Client: The target is a plasmid stabilization system protein: MVEIIWTELALSDLNDIAEYIALENVVAAKQLVQTVFTKVERLADFPESGRVPPELEHLNYREVVVSPCRVFYKYDDAKVRILFVMRAERDLRRLMLTKQ

The starting binder is a nanobody, numbered sequentially along its chain: QLQLQESGPGLVKPSETLSLTCTVSGGSTNSLVISWGWIRQPPGKGLEWIGHISRLESPKYNPSLENRVTISVDTSKNQFSLKLSSVTAADTAVYYCARLGFLFSPRSSSASYYRGQGTLVTVSS

A model of the two together, with the target as the first chain:
Amino acid sequence: MVEIIWTELALSDLNDIAEYIALENVVAAKQLVQTVFTKVERLADFPESGRVPPELEHLNYREVVVSPCRVFYKYDDAKVRILFVMRAERDLRRLMLTKQ
Amino acid sequence: QLQLQESGPGLVKPSETLSLTCTVSGGSTNSLVISWGWIRQPPGKGLEWIGHISRLESPKYNPSLENRVTISVDTSKNQFSLKLSSVTAADTAVYYCARLGFLFSPRSSSASYYRGQGTLVTVSS
């Protein structure tokens, strides 16, 4: 079984999205968070099941989509690292250039 | 920067209740995505998960301890606590508070991400 490691950035990203949803619908925010963690946990058994984001094709990223979230990770050395989370409607290429 | 600090008595008499508090700074116990919890290491043994609590779910406890353990959160003080009742010498250990992921996994390193320095609690007459 593969180890799942959440980075600080990824946890903060997910929390920010969930808090935004919770302003209007706390139940929906709770469901999203639970679903994200549940889907990410499956990567322990199937670490290469995420798709390759077309924006990052040769950078060895994979993603899991839990609408409205895109959850980005890398898999190597028996570890899955959850690196960041963004809302699906955002332009990943532009966001990466501005965030450093 | 996130910091976790355990506090409480280092000596507890048998049959009494062990009570520890974790003070969180540089983070919030009110986060939707974070679970907070307690682990311990008895002398000469490995780490043992005690339990955790999150904003989104009821507390989860190690089945071997669940009839004696309570974890609670005081968001106004940004603290969470452990109470372990009816202690015996077997409960002597270094106790750590920790930030855990929302779903705990035996293979997860989330407990080793952020944990306090640990506090020794000795159960003795």

Consultant: Every structure here is computed, and each effect comes from comparing predicted interfaces rather than from measurement.

Client: In the first trial, does L103I+Y113S reduce the binder's affinity for the target?

Consultant: No, predicted affinity seems steady, so the starting design remains the parent sequence. In the binder's CDR3 loop, Leu103 rests against target Phe37, a contact that isoleucine gives up. Binder Arg107 may compensate by reaching target Glu41 and Ala44 and forming a salt bridge with Asp45. Position 113 makes no lasting contact either way.

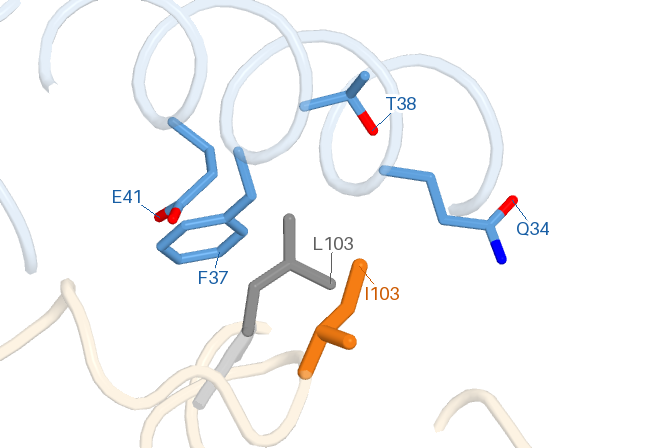
L103I beside target Gln34, Phe37, Thr38 and Glu41, with the old side chain gray, the new one orange and target residues blue. The close-ups each come from a single predicted structure, whose polar contacts are dashed; the text counts only contacts that most of the models share.

Client: Is V33L+Y114V likely to hurt the interaction?

Consultant: Yes, it is predicted to hurt. Binder Val33, in CDR1, nestles among target Leu14, Asn15, Val33 and Phe37, while binder Tyr114 only grazes target Glu8. The variant cannot be placed reliably. Leucine may be too long for valine's niche, though the two mutations are not separated.

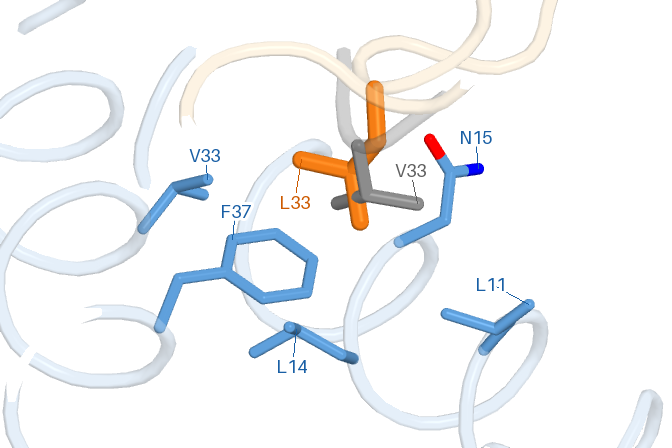
V33L among target Leu11, Leu14, Asn15, Val33 and Phe37.

Client: Evaluate S31Q+L32H: better binder, worse binder, or equivalent?

Consultant: A far worse binder, by prediction. In the parent sequence, CDR1's Ser31 and the backbone of Leu32 hydrogen-bond to target Asn15, and the leucine lies against target Ala18 and Glu19. No dependable arrangement emerges for the variant. A longer glutamine and a more polar histidine may fit this stretch of helix poorly.

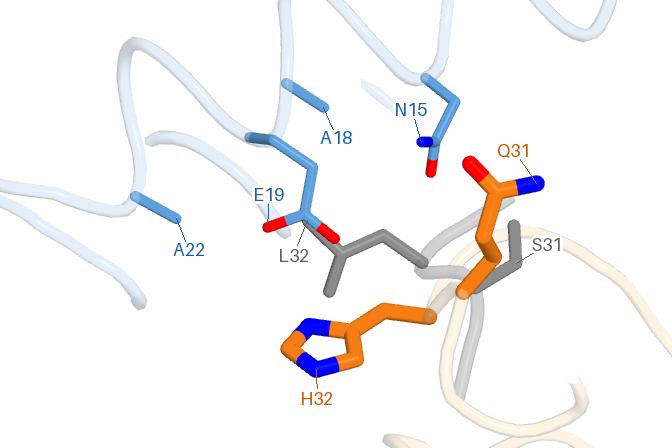
S31Q+L32H overlaid on the parent's pose, near target Asn15, Ala18, Glu19 and Ala22.

Client: Does L56E+R99N reduce how well the binder holds on?

Consultant: Yes, the modelled hold is greatly reduced, and the binder's position becomes uncertain. Its Leu56, in CDR2, normally leans on target Lys30 and Val33, and its Arg99, in CDR3, forms a salt bridge with target Glu8. Glutamate puts charge into a nonpolar contact, and asparagine lacks arginine's charge and reach. Either could contribute.

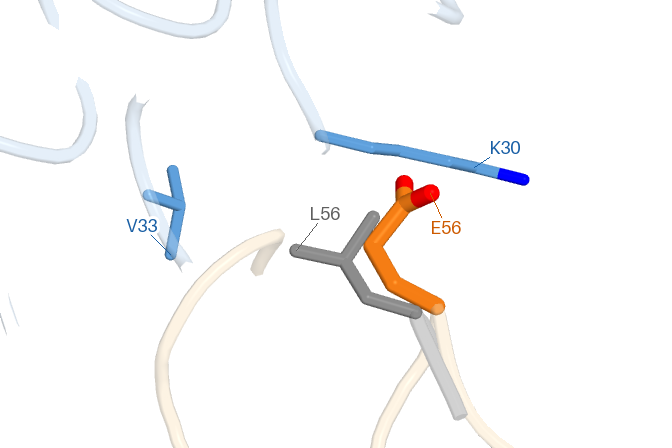
L56E superimposed on the parent's pose, beside target Lys30 and Val33.

Client: Label R55H+R99N as gain, loss, or neutral for binding.

Consultant: A predicted loss, with no trustworthy placement. Binder Arg55, in CDR2, pairs with target Glu19, just as binder Arg99 does with target Glu8. Both replacements are shorter and largely uncharged, so they probably leave these acidic side chains without partners.

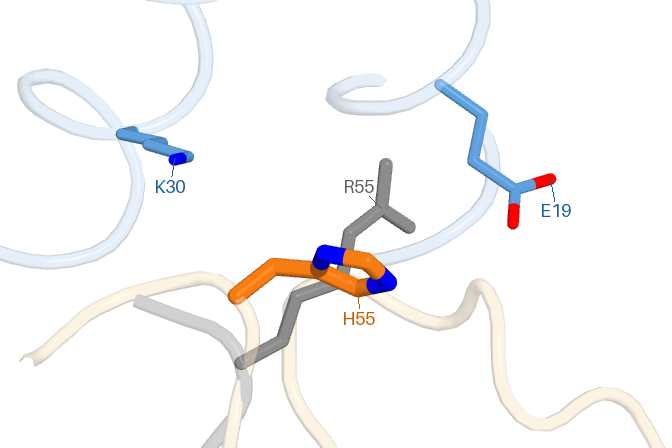
R55H near target Glu19 and Lys30.

Client: Does L56D+Y114F lower affinity?

Consultant: No, computed affinity is about the same, and the parent sequence stays. Binder Asp56 only brushes target Lys30, losing leucine's packing, and binder Phe114 has no stable contact. The binder shifts: its Glu57 gains a salt bridge to target Lys30, while its Ser109 loses a hydrogen bond to target Glu3. Tolerance of an acid here hints that R99N mattered more in L56E+R99N, although aspartate and glutamate differ.

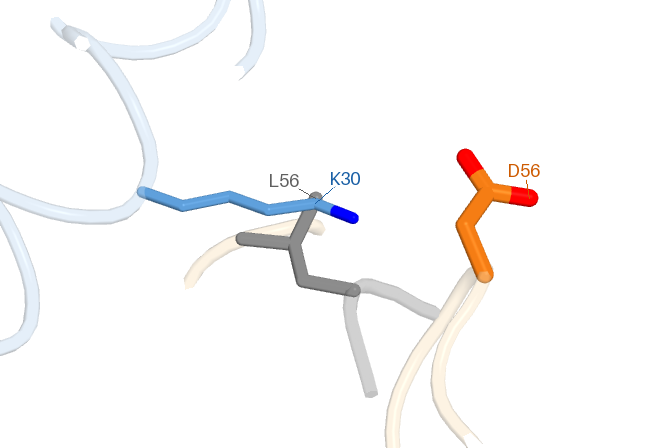
L56D beside target Lys30, with the old binder overlaid on the new pose.

Client: Is L32P+E57S likely to harm the interaction?

Consultant: Yes, severe harm is expected, and the variant finds no clear binding position. Proline restricts the backbone and has no amide hydrogen, so it could disrupt binder Leu32's backbone bond to target Asn15, along with its packing. Binder Glu57, in CDR2, only skims target Gln34, which makes proline the likelier cause without proving it.

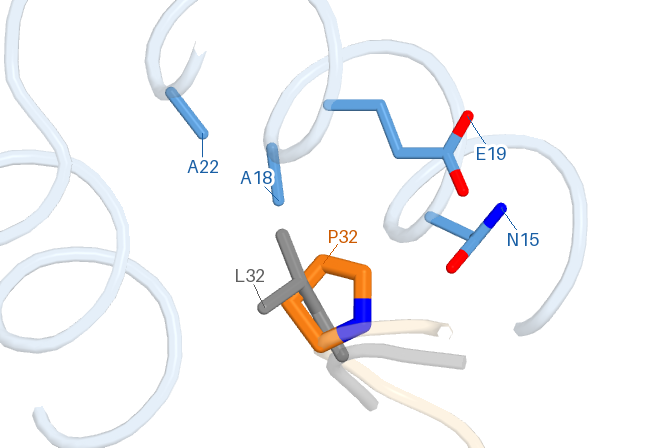
L32P facing target Asn15, Ala18, Glu19 and Ala22.

Client: Is R55N+E57K better, worse, or equivalent?

Consultant: Worse in the predictions, with the pose unresolved. Asparagine cannot reproduce the salt bridge from binder Arg55 to target Glu19, and lysine reverses the charge at binder position 57, near target Gln34. Both trials that remove the charge at 55 fare poorly, suggesting it matters, though each includes another mutation.

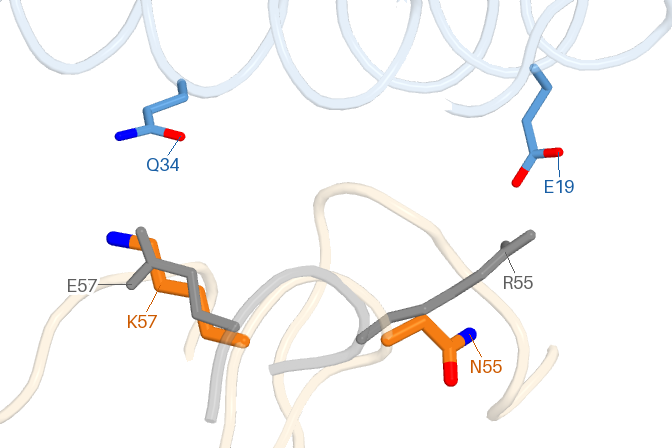
R55N+E57K with target Glu19 and Gln34.

Client: Does R99N+R107W loosen the binder's hold?

Consultant: Yes, the predicted hold is weaker. The binder again loses the arginine that pairs with target Glu8, while its Arg107, which lies against target Met1, becomes a bulky, neutral tryptophan. Both CDR3 charges may be useful on this acidic surface, but the variant's structure is too uncertain to show new contacts.

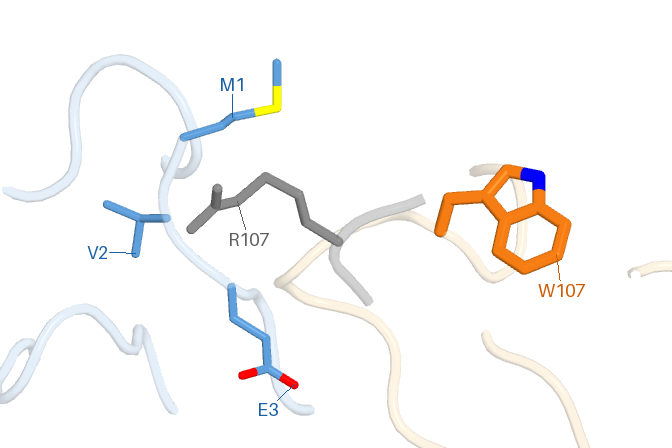
R107W overlaid on the parent's pose, near target Met1, Val2 and Glu3.

Client: Is S109H+Y113R a gain, a loss, or neutral?

Consultant: Neutral, as modelled, so it is not kept. Binder Ser109 hydrogen-bonds to target Glu3, whereas histidine rests against Glu3 and pairs its backbone with target Ile4 and Trp6. Binder Arg113 stays unengaged. Binder Arg107 adds bonds to target Ile4 and Glu41, and binder Arg55 to target Lys30. The contacts do not explain why these additions bring no benefit.

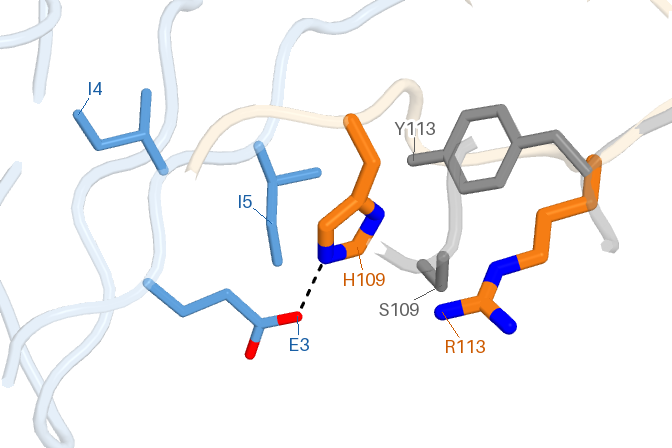
S109H+Y113R with target Glu3, Ile4 and Ile5, the old binder overlaid on the new pose.

Client: Does F102L+L103G reduce affinity?

Consultant: No, modelled affinity holds roughly level, and the parent sequence is unchanged. Binder Phe102 covers target Val33, Gln34 and Phe37; in a shifted pose, leucine meets target Leu11 and Phe37. Binder Gly103 gives up packing against target Phe37, and binder Ser109 loses its bond to target Glu3. An aromatic ring at 102 appears dispensable.

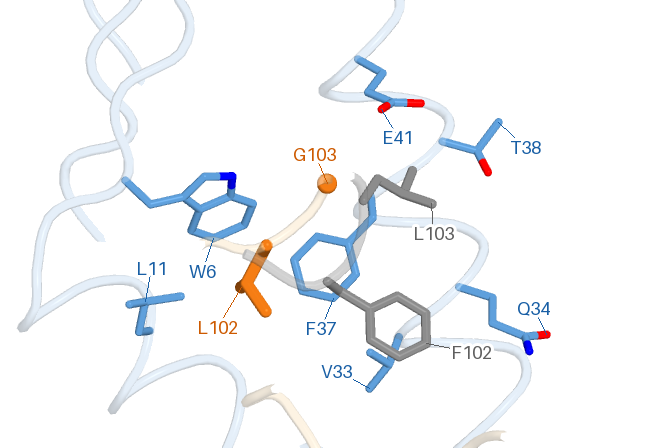
F102L+L103G near target Leu11, Val33, Gln34, Phe37 and Glu41.

Client: Would V33W+L103G hurt the interaction?

Consultant: Yes, it is expected to, and no convincing pose results. Tryptophan probably overfills binder Val33's niche between the target's helices, while glycine removes a side chain from target Phe37. L103G is tolerated alongside F102L, so suspicion falls on bulk at 33, consistent with the V33L trial.

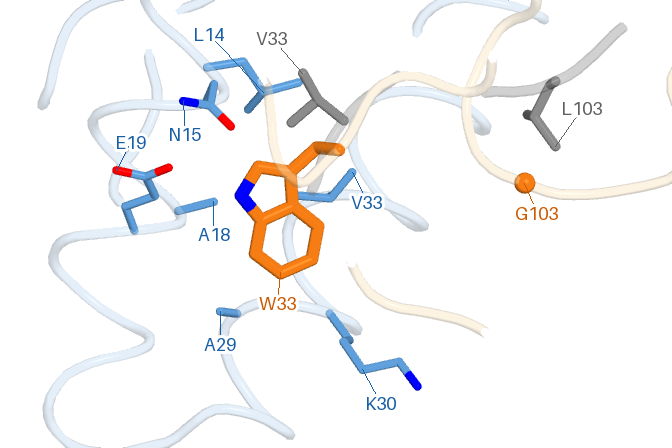
V33W+L103G with target residues including Leu14, Asn15, Ala18 and Val33.

Client: Evaluate G101L+F102V: better, worse, or equivalent?

Consultant: A far better predicted binder, and it becomes the parent sequence. Binder Gly101 has no steady contact, but leucine reaches a hydrophobic patch of target Trp6, Leu11 and Phe37. Binder Val102 retains only target Phe37. The binder's Arg55, Leu103 and Arg107 also gain contacts with target Lys30, Gln34 and Ala44, respectively. Burying that patch plausibly drives the improvement, although the smaller neighbour may help leucine fit.

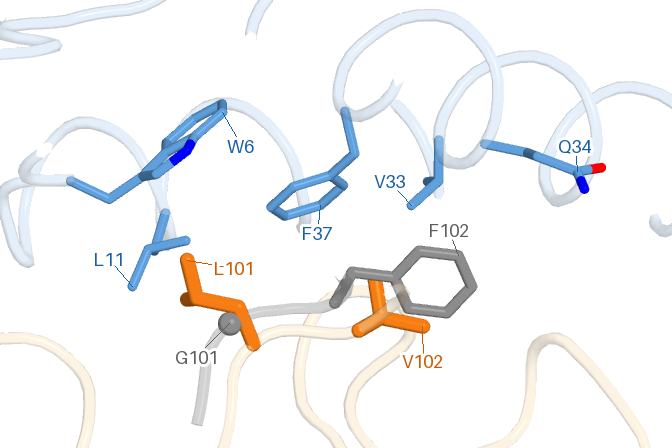
G101L+F102V against target Trp6, Leu11, Val33, Gln34 and Phe37.

Client: On that parent sequence, does V102I+R107G weaken the hold?

Consultant: Yes, the computed hold is reduced. Binder Arg107 touches target Met1 and Ala44 and forms a salt bridge with Asp45; glycine does none of this. Hydrogen bonds from binder Arg55 and Ser105 also disappear. These losses seem to outweigh binder Ile102's added contact with target Val33 and new bonds from binder Leu56 and Glu57 to target Lys30 and Gln34.

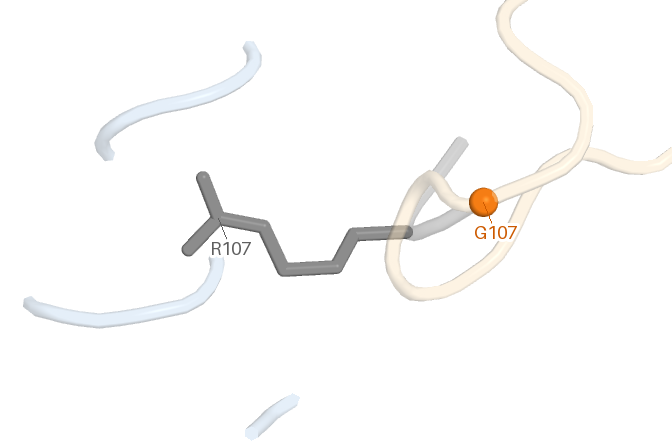
R107G with the old binder overlaid on the new pose and no target residue near enough to draw.

Client: Label R99Y+L103I as gain, loss, or neutral.

Consultant: A large predicted loss, leaving the binder without a reliable position. Tyrosine cannot replace binder Arg99's salt bridge to target Glu8, and isoleucine may disturb binder Leu103's fit against target Gln34 and Phe37. Since L103I is tolerated in the first trial, albeit in another background, the missing arginine is the stronger suspect.

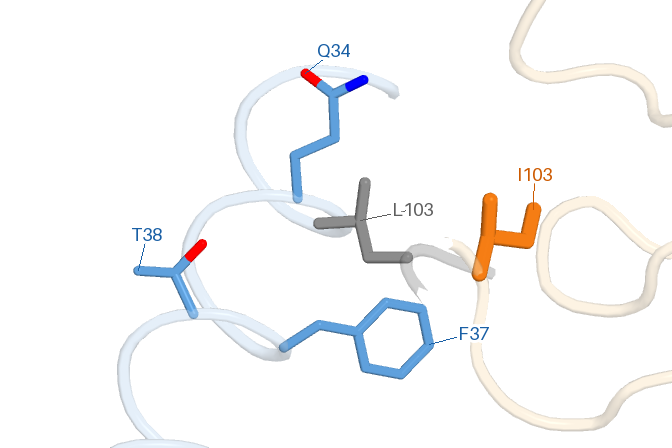
L103I beside target Gln34, Phe37 and Thr38.

Client: Does R55K+S105I reduce affinity for the target?

Consultant: Yes, predicted affinity decreases. Binder Lys55 keeps the salt bridge to target Glu19 but loses arginine's backbone hydrogen bond with target Lys30. In CDR3, Ser105 hydrogen-bonds to target Glu41, whereas isoleucine merely grazes target Phe37. Binder Arg107 also leaves target Ala44. Either lost hydrogen bond could matter, even with the charge preserved.

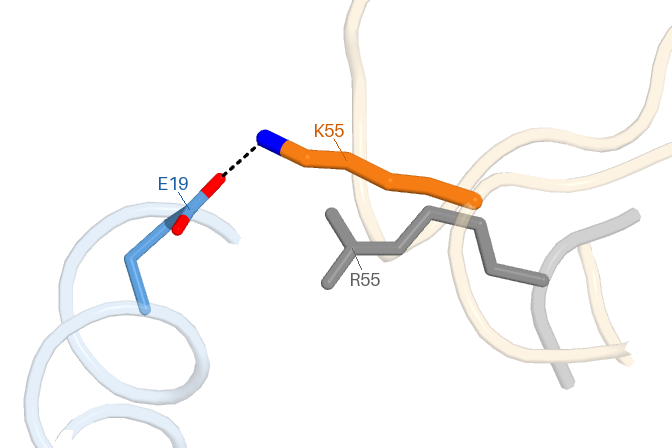
R55K facing target Glu19.

Client: Is I34F+S110G likely to hurt the interaction?

Consultant: No, it is predicted to help, and both mutations are kept. In CDR1, Ile34 scarcely reaches target Leu11, while the larger phenylalanine packs against it, though binder Val33 loses that contact. Binder Gly110 lightly touches target Ile5 and Trp6, where serine has no stable partner. Binder Arg107 and Ser109 gain backbone bonds to target Ile4 and Trp6, respectively, and the arginine adds a salt bridge to target Glu41. Glycine's flexibility may let CDR3 align with the target's strand, but neither mutation can be credited alone.

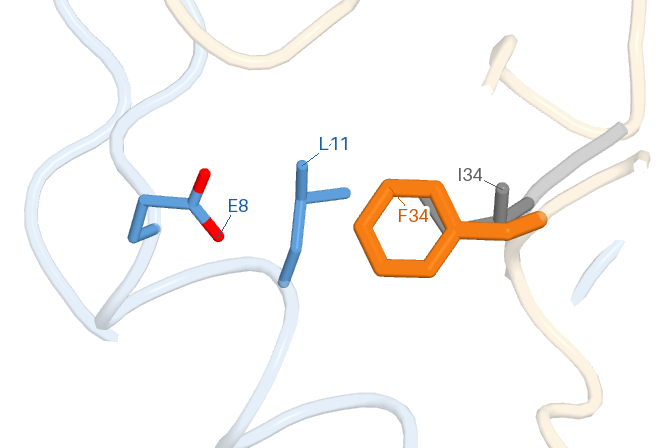
I34F beside target Glu8 and Leu11.

Client: Which design is best overall?

Consultant: The one carrying I34F+G101L+F102V+S110G, which has a confidently modelled interface and is predicted to bind far better than the start: QLQLQESGPGLVKPSETLSLTCTVSGGSTNSLVFSWGWIRQPPGKGLEWIGHISRLESPKYNPSLENRVTISVDTSKNQFSLKLSSVTAADTAVYYCARLLVLFSPRSSGASYYRGQGTLVTVSS

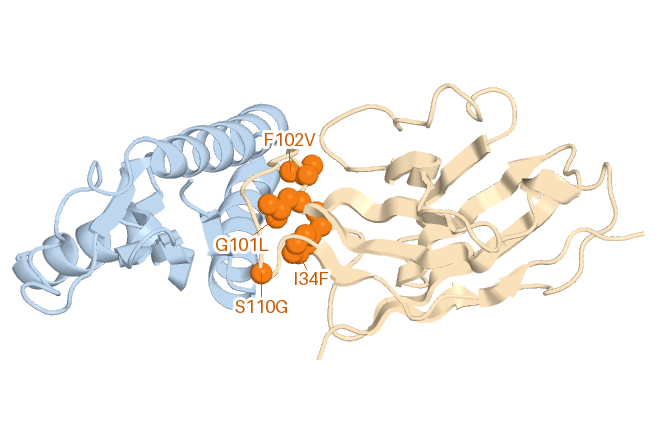
The final complex, with the target pale blue, the binder pale orange and side chains that differ from the start as orange spheres.

Client: What does this target want from a binder?

Consultant: The predictions favor a hydrophobic centre over target Trp6, Leu11 and Phe37, supplied by binder Leu101 and Phe34, with modest nonpolar side chains at 102 and 103. In CDR1, they favor a compact Val33, with a small polar Ser31 and an aliphatic Leu32 beside target Asn15.

Around that centre, they favor long, positive side chains facing the target's acids: binder Arg55 for Glu19, Arg99 for Glu8, and Arg107 for Glu41 and Asp45. Binder Ser105 offers a hydroxyl to target Glu41, and the backbones of binder residues 107, 109 and 111 pair with the target strand at Ile4 and Trp6, perhaps aided by Gly110.

They argue against removing those arginines, enlarging binder Val33, putting proline or histidine at 32, or making 105 hydrophobic. Because every trial pairs two mutations, each single-position preference remains an inference.